The most distinctive feature of this binding site is an acidic glutamate on a target strand, set among largely nonpolar neighbours. A binder must satisfy its negative charge while also covering the greasy surface beside it. The same face carries an arginine, so charges of both signs have to be managed within a small area.

The target is a DUF2218 domain-containing protein from Actinomycetes, and the binder is an antibody Fv made of one heavy and one light variable domain. Everything described here, structures and outcomes alike, was computed by a prediction model rather than measured, and real binding may differ.

Target sequence: MTQQSFRQTANVTIDRPARYGKQLASHIGHKVTVDTVDNGWIAHIAGGLGSITPQASTLDLVAEGVDDASLERIKDVLERHLRKFAGELDIKVDWS

Starting design: VH: EVQLLESGGRLVQPGGSLTLSCAASGFTLRLAAMSWLRQAPGKGLEWVSGIIDILRKTYYAASVKGRFTISRDNSKNTLYLQMNSLTADDTAVYYCAKVSGSEYPPGRFDYWGQGTLVTVSS VL: DIQMTQSPSTLSASVGDRVNITCRASQSVSDLLAWYQQKPGKAPKFLMYKTSTLATGVPSRFSGSGSGTEFTLTISSLQPDDFATYYCQHGVITGPTFGQGTKVEIK

Computed backbone of the complex, before any changes:
Amino acid sequence: MTQQSFRQTANVTIDRPARYGKQLASHIGHKVTVDTVDNGWIAHIAGGLGSITPQASTLDLVAEGVDDASLERIKDVLERHLRKFAGELDIKVDWS
Amino acid sequence: EVQLLESGGRLVQPGGSLTLSCAASGFTLRLAAMSWLRQAPGKGLEWVSGIIDILRKTYYAASVKGRFTISRDNSKNTLYLQMNSLTADDTAVYYCAKVSGSEYPPGRFDYWGQGTLVTVSS
Amino acid sequence: DIQMTQSPSTLSASVGDRVNITCRASQSVSDLLAWYQQKPGKAPKFLMYKTSTLATGVPSRFSGSGSGTEFTLTISSLQPDDFATYYCQHGVITGPTFGQGTKVEIK
Repeated sequence: MTQQSFRQTANVTIDRPARYGKQLASHIGHKVTVDTVDNGWIAHIAGGLGSITPQASTLDLVAEGVDDASLERIKDVLERHLRKFAGELDIKVDWS
Repeated sequence: EVQLLESGGRLVQPGGSLTLSCAASGFTLRLAAMSWLRQAPGKGLEWVSGIIDILRKTYYAASVKGRFTISRDNSKNTLYLQMNSLTADDTAVYYCAKVSGSEYPPGRFDYWGQGTLVTVSS
Repeated sequence: DIQMTQSPSTLSASVGDRVNITCRASQSVSDLLAWYQQKPGKAPKFLMYKTSTLATGVPSRFSGSGSGTEFTLTISSLQPDDFATYYCQHGVITGPTFGQGTKVEIK
């Protein structure tokens, strides 16, 4: 297990996952390249990737870095911006 | 620098199977979207299959779906294409290609291997 | 499914000529159209993306234009190195579509 990729996921329970996912991708896309894929977006952050995938009741986030610092930067970008758009909602972003 | 090297192309009989390999260097394979493309003799380019590792998703052209399987071994930095139930229509030079990353718009193939020839003939 | 049709299929030209190659989409598409150059026995070379943006190291005699359903690759003054087959490509990474190619050959 020590060949651990620098990858973590968070399945964020949120109302209207598709809307918040699109808003998150759009905002991040002002600063970095964001790819549109079948069901979501892939952002190019800190030399790695962040994916944003709306599901029925969750917004699924994946962070995959080139190293630990890159991974933590990607997580921070995704989480910070999602909390900004969720406003007063008390969302839980639990990375695993 | 980015380099891609395909191998494994050879002559096979119709109905046969073959696995192609693509050795990658100069970039981290698990962070790239990768594709196989092909070109039949005297014909144009055709996209065959793609893999986006962060999404854990693979994609196939209709002409090969159910017969071909794309995969990767990130510890060897190597991409594979398993081809089954081959027919004469699968005769082509097969290329692996890296999908453009942060420097170019997505969905473009900025690096290509030299190609490997697959011939399906009885 | 978007089909890309190139014209002409073959074009004969002399060094110094202005060359235009057209790529037509079966439906209106975004400006995410790319061009590739391929010489016999070689892999395709990435030439241009986003309709008009040159890839690194591509000479300025190459230019691109277009929108909607019709896109054009122009070589302002054909050089010996430019005799090749050119392909347009549109699509996303999960389903790209190529034109059938335009061969530019010496007159």

Residues are numbered sequentially along each chain, not by an antibody scheme. The glutamate is target E64 and the arginine is target R7. In the starting design, the first two heavy-chain binding loops (CDR-H1 and CDR-H2) supplied most of the contacts. This was the first reference; each design below was compared with the reference of its moment and replaced it only if it ranked higher.

The first design combined heavy I54Y and heavy R56Q, both in CDR-H2. I54 filled a nonpolar patch formed by target I42, L49, G50, S51 and V62, and its backbone hydrogen-bonded to target R7. R56 lay against R7 despite their like charges. Predicted binding was greatly reduced, and the model found no reliable placement for the new side chains. Tyrosine may have been too bulky and polar for the space isoleucine filled, though the pair cannot be separated.

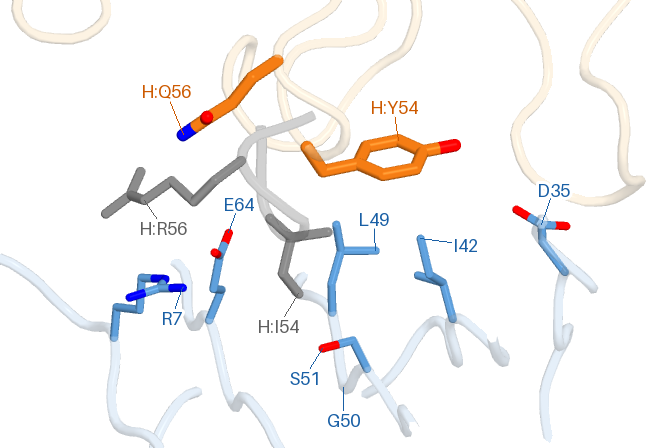
Heavy I54Y and R56Q near target R7, I42, L49 and E64, with the old side chains in gray, the new ones in orange and the target's residues in blue. Each close-up shows one of several predicted models, with close polar atoms joined by dashes; some don't hold up in repeat predictions, and the text doesn't count them.

Next came heavy R30K in CDR-H1 with light I93Y in CDR-L3. R30 formed a salt bridge with target E64, and its side chain hydrogen-bonded to the backbone of target G65; light I93 had no lasting target contact. The design ranked far lower, without a trustworthy binding arrangement. Lysine keeps the positive charge but has a smaller charged group, which may not serve both partners as arginine did. The light-chain substitution could also have contributed.

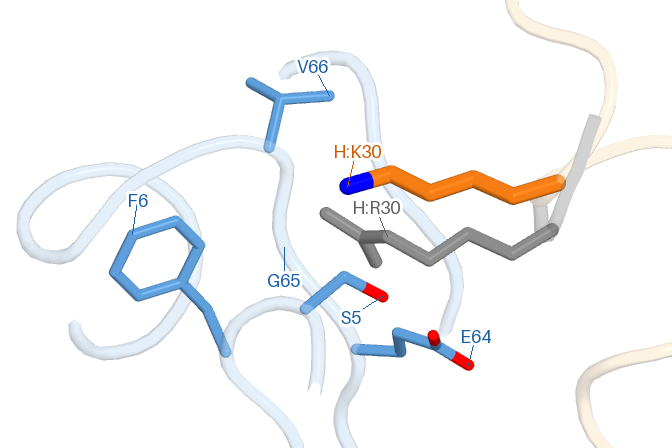
Heavy R30K beside target E64, G65 and V66.

Heavy R56L was then tested alone, replacing the arginine that lay along target R7. It was predicted to diminish binding strongly, and the interface was no longer confidently modelled. Removing a like charge might sound helpful, but leucine also gave up the polar end of the side chain, probably a poor exchange beside a charged residue.

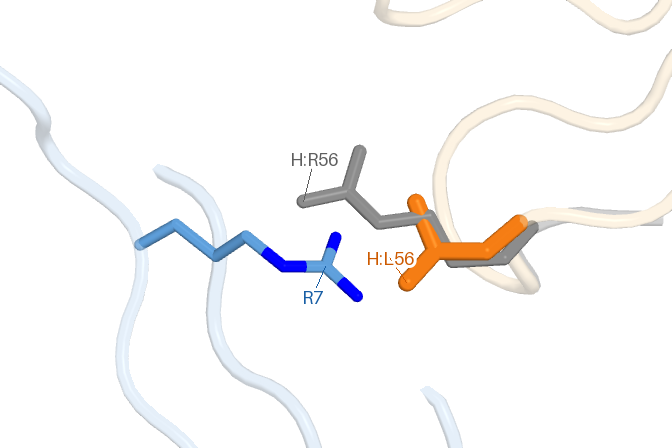
Heavy R56L beside target R7.

Another design joined heavy R30G, heavy I52D and heavy P106F. R30 held target E64 and G65 as before, I52 in CDR-H2 only grazed target I42, and P106 in CDR-H3 rested against target D35. The result was a large predicted loss, with no dependable pose. Glycine has no side chain with which to pair with E64, a likely contributor, but the three substitutions were not tested apart.

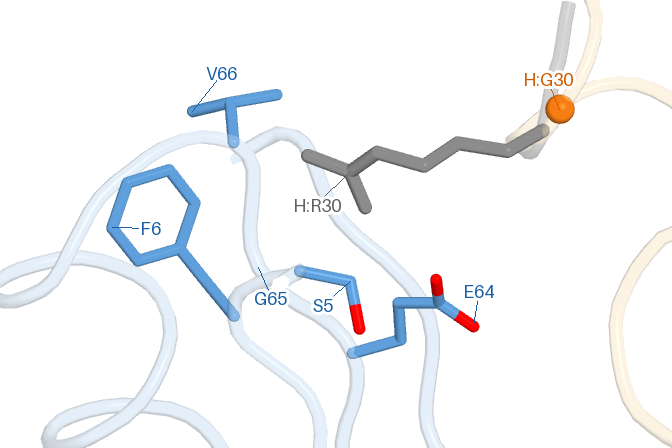
Heavy R30G laid onto the earlier design's pose, near target E64, G65 and V66.

Heavy L31W enlarged a CDR-H1 side chain that sat against target L49, E64 and V66. Predicted binding fell sharply, and the model could not place the tryptophan with confidence. The larger ring system was probably too big for a space that leucine filled.

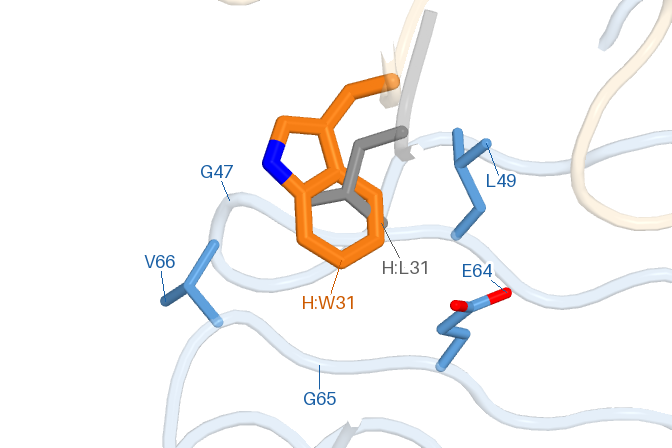
Heavy L31W near target L49, E64 and V66.

In CDR-H2, heavy L55 covered target V37 and I42, and the substitution here was L55H. The design ranked far below the reference, and its binding mode was left unresolved. Histidine is more polar than leucine, so it was likely a weaker partner for two nonpolar side chains.

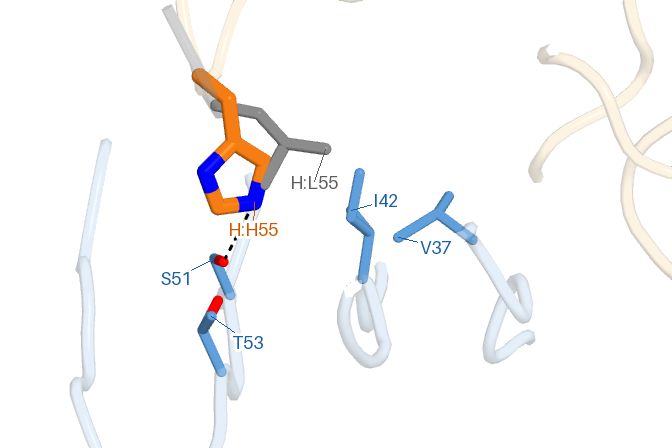
Heavy L55H near target V37 and I42.

A triple design carried heavy D53Q, heavy R56Q and light I93L. D53, in CDR-H2, placed a negative charge close to that of target E64; R56 lay against target R7; light I93 made no steady contact. Predicted binding was improved, and all three substitutions entered the reference. Q53 now brushed target R7, Q56 still lay against it, and light L93 reached target D35 and V37, while heavy L31 lost its contact with L49. Relief of the repulsion between D53 and E64 may have helped, but the gain belongs to the set.

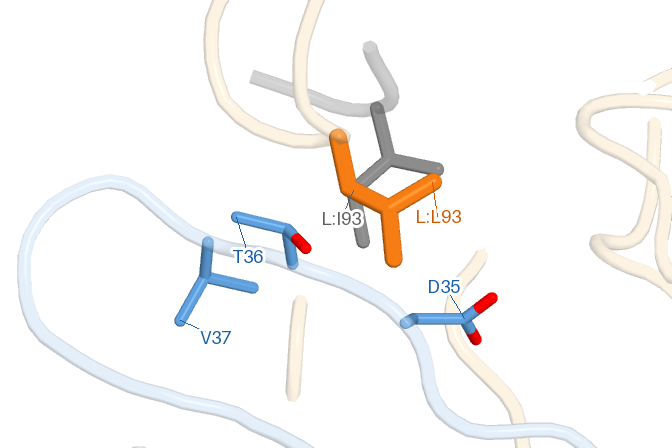
Light I93L near target D35, T36 and V37.

Heavy Y104D changed a CDR-H3 residue with no lasting target contact. It brought a large predicted loss. D104 also touched nothing steadily, but the whole pose shifted: heavy Q56 came away from target R7 and light L93 from target V37. The aromatic ring may have supported the binder's own loops, although the contacts alone do not show this.

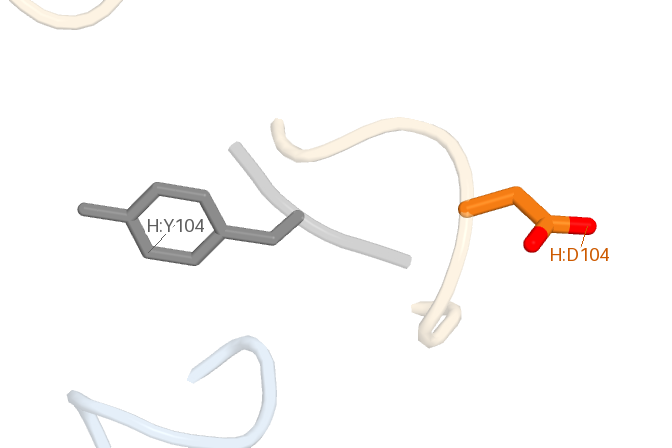
Heavy Y104D, with the old binder laid onto the new pose and no target residue close enough to be drawn.

Heavy P106N followed, also in CDR-H3, where P106 in the current reference only skimmed target T33. The design ranked higher, so N106 was carried forward. Its contacts do not explain why: N106 gained no steady target partner, and light L93 lost its hold on target D35 and V37.

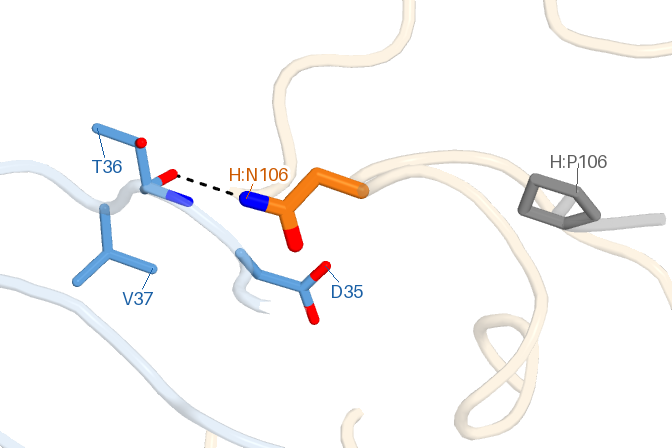
Heavy P106N near target D35, T36 and V37, with the old binder laid onto the new pose.

The next design paired heavy R30G with heavy I54L. R30 was engaged with target E64 and the backbone of G65, while I54 filled the patch around target I42, L49 and V62 and bonded to R7 through its backbone. Predicted binding was greatly reduced, with no settled arrangement. Loss of the charge partner for E64 is a plausible cause; whether leucine at 54 also did harm cannot be told from this pair.

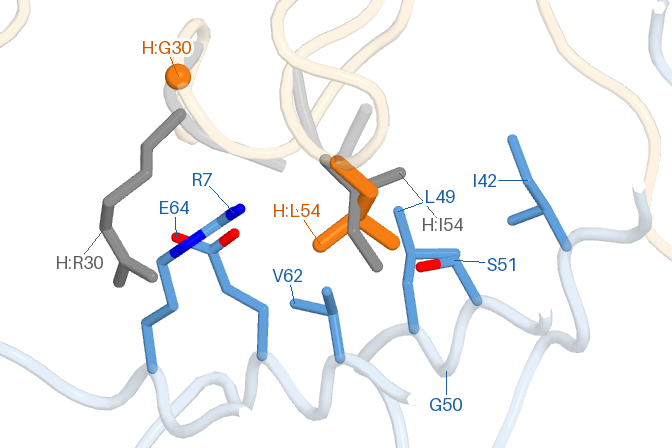
Heavy R30G and I54L laid onto the earlier design's pose, near target E64, R7, I42 and L49.

Heavy R30S and heavy L31I altered neighbouring CDR-H1 positions. R30 was still paired with target E64, and L31 lay against E64 and V66. This design, too, ranked far lower, and the model gave no firm pose. Serine is short and uncharged, so it could not replace the salt bridge; the effect of isoleucine remains unclear.

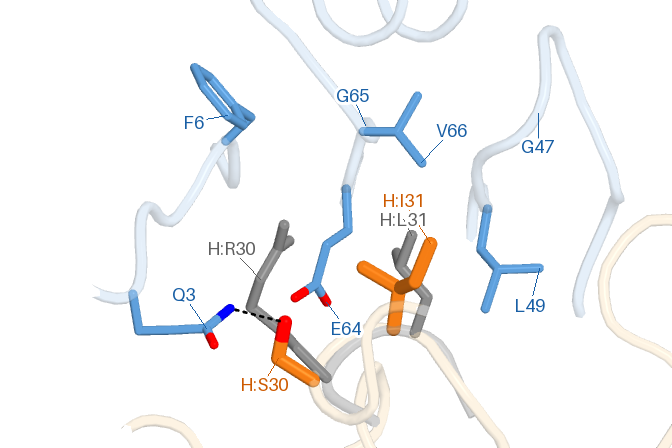
Heavy R30S and L31I near target E64, G65, V66 and L49.

Two CDR-H2 substitutions came next: heavy Q56R, which restored the starting residue, and heavy T58N. Q56 rested on target R7, and T58 had no steady contact. A predicted gain resulted, and both were kept. R56 again lay along R7 with its like charge nearby, N58 touched nothing lasting, and the backbone of heavy N106 now hydrogen-bonded to target D35. That new bond may have contributed, but credit cannot be divided between the two substitutions.

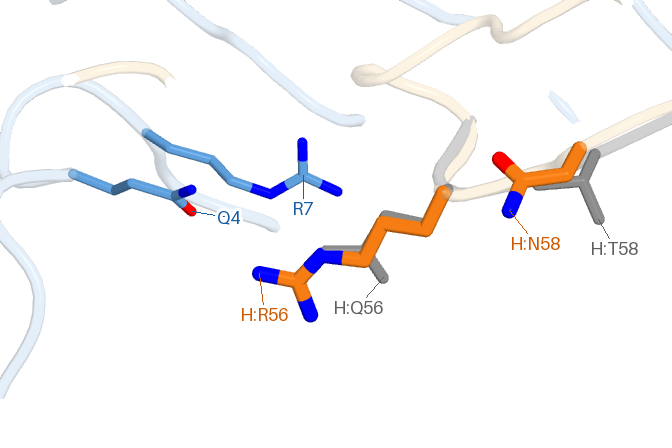
Heavy Q56R and T58N near target R7 and Q4.

Heavy L31A was joined with light L93P. L31 covered target L49, E64 and V66, and light L93 made slight contact with target D35 and V37. The pair was predicted to diminish binding severely, leaving no reliable interface. Alanine is much smaller than leucine and would probably leave nonpolar surface uncovered, though proline may share the blame.

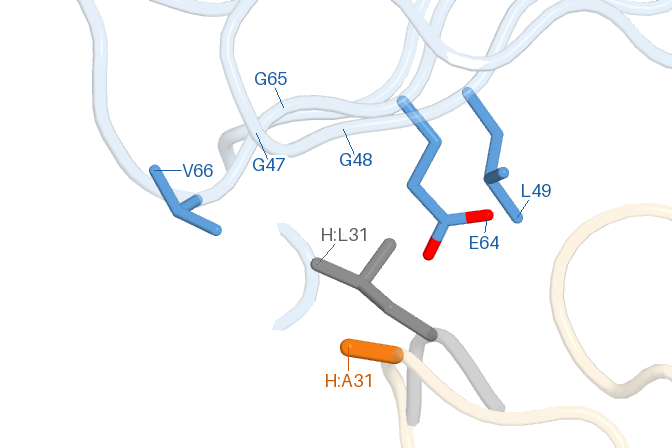
Heavy L31A laid onto the earlier design's pose, near target L49, E64 and V66.

Heavy Y104D was then repeated on the updated reference, where Y104 still had no steady target contact. The predicted loss was large, and this time no confident arrangement emerged. With no direct contact to lose, the cause may lie within the binder, where an acid is a poor substitute for an aromatic ring.

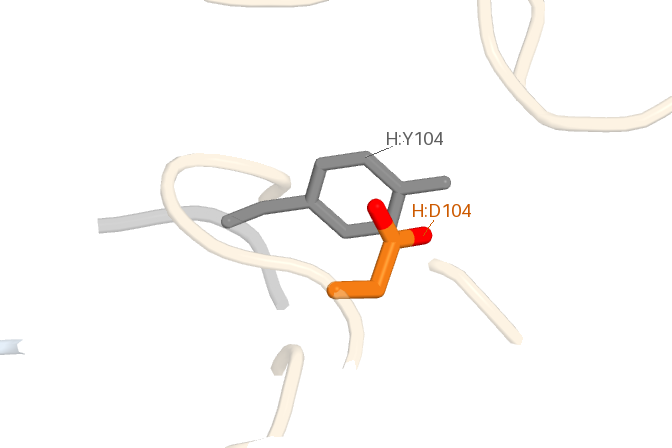
Heavy Y104D laid onto the earlier design's pose, with no target residue close enough to be drawn.

Heavy R56E and heavy K57L changed adjacent CDR-H2 residues. R56 lay along target R7, and K57 had no steady target contact. Predicted binding dropped steeply, and the pose was not dependable. Glutamate's charge is opposite to that of R7, so simple attraction would have suggested a gain; the contacts do not explain the loss, and K57L may have played a part.

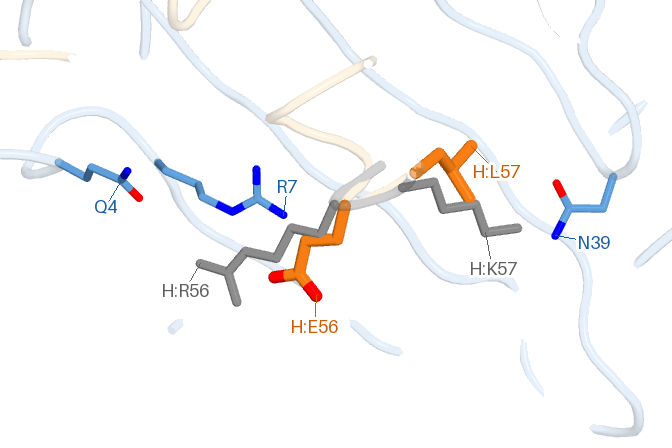
Heavy R56E and K57L laid onto the earlier design's pose, near target R7, Q4 and N39.

Heavy G101S added a small side chain in CDR-H3, where G101 grazed target T33 and H44. The design ranked lower, by a clear but not extreme margin. S101 kept only a light touch on H44, so even a small addition may have been unwelcome in this tight spot.

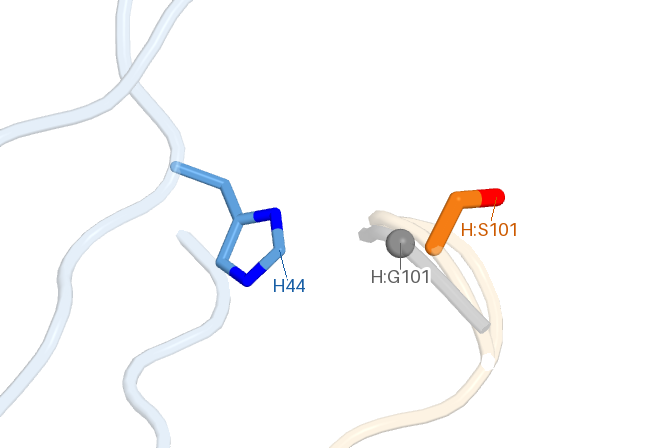
Heavy G101S beside target H44.

A further design combined heavy L55R with heavy G101N. L55 covered target V37 and I42, and G101 made its slight contacts with T33 and H44. Predicted binding was greatly reduced even though new contacts formed. R55 made a salt bridge with target D38, hydrogen-bonded to the backbone of N39 and lay against T53; N101 met H44, partly through a backbone hydrogen bond. Meanwhile heavy L31 lost V66 and heavy S102 lost H44. The new polar contacts apparently did not repay the loss of leucine's nonpolar cover, though G101N may also have contributed.

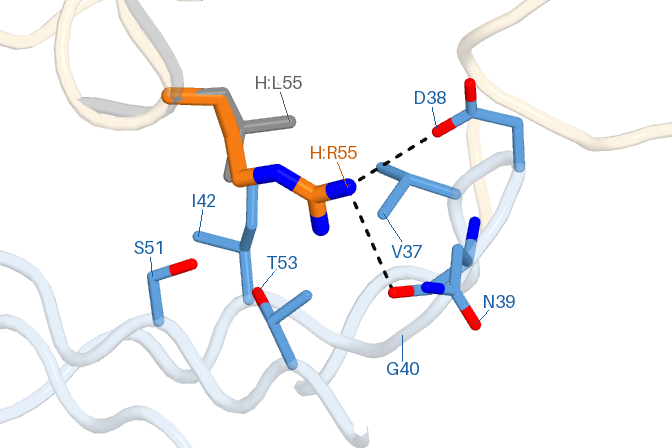
Heavy L55R near target D38, N39, V37, I42 and T53.

The best design was therefore the one that introduced heavy Q56R and T58N. Relative to the start, it carried heavy D53Q, T58N and P106N and light I93L, with R56 back in its original form. Its predicted binding was far stronger than that of the starting design.

Best design: VH: EVQLLESGGRLVQPGGSLTLSCAASGFTLRLAAMSWLRQAPGKGLEWVSGIIQILRKNYYAASVKGRFTISRDNSKNTLYLQMNSLTADDTAVYYCAKVSGSEYPNGRFDYWGQGTLVTVSS VL: DIQMTQSPSTLSASVGDRVNITCRASQSVSDLLAWYQQKPGKAPKFLMYKTSTLATGVPSRFSGSGSGTEFTLTISSLQPDDFATYYCQHGVLTGPTFGQGTKVEIK

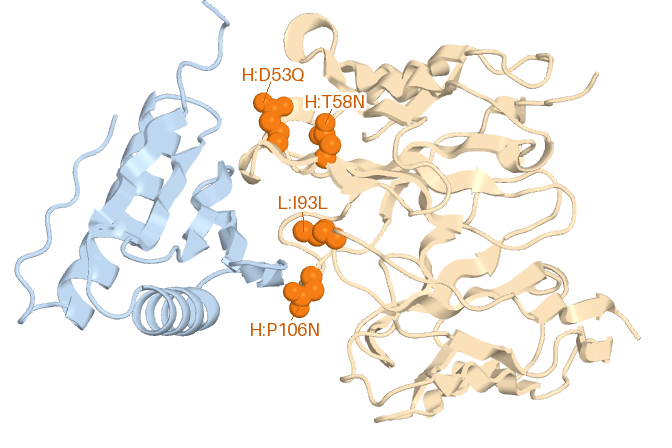
The whole complex, with the target in pale blue, the binder in pale orange and the side chains that differ from the start as orange spheres.

The predictions favored a binder that answers target E64 with arginine at heavy 30: lysine, glycine and serine all ranked far lower, though always alongside other substitutions. Heavy 31 called for leucine, since tryptophan alone was poorly tolerated and isoleucine and alanine fared badly in combinations. Heavy 54 favored isoleucine over the tyrosine and leucine tried in pairs, and heavy 55 favored leucine, with histidine alone and arginine in a pair both costly. Together these three residues cover the nonpolar surface around target V37, I42, L49, V62 and V66.

Beside target R7, heavy 56 accepted arginine or, in one combination, glutamine; leucine alone was harmful, and glutamate failed with a partner. An acid at heavy 53, close to E64, is probably best avoided, although D53Q was never isolated. In CDR-H3, asparagine at 106 was favored over proline. In the best design, its backbone bonded to target D35 and its side chain to the backbone of T36, while heavy S102 engaged T33 and H44. Heavy 101 favored glycine, and heavy 104 favored tyrosine over aspartate despite lacking a steady target contact. From the light chain, T94 hydrogen-bonded to target D38, while the benefits of light L93 and heavy N58 remain unproven because each arrived in company. Above all, the predictions advise against trading a well-placed nonpolar side chain for a new charge, or removing the arginine that pairs with E64.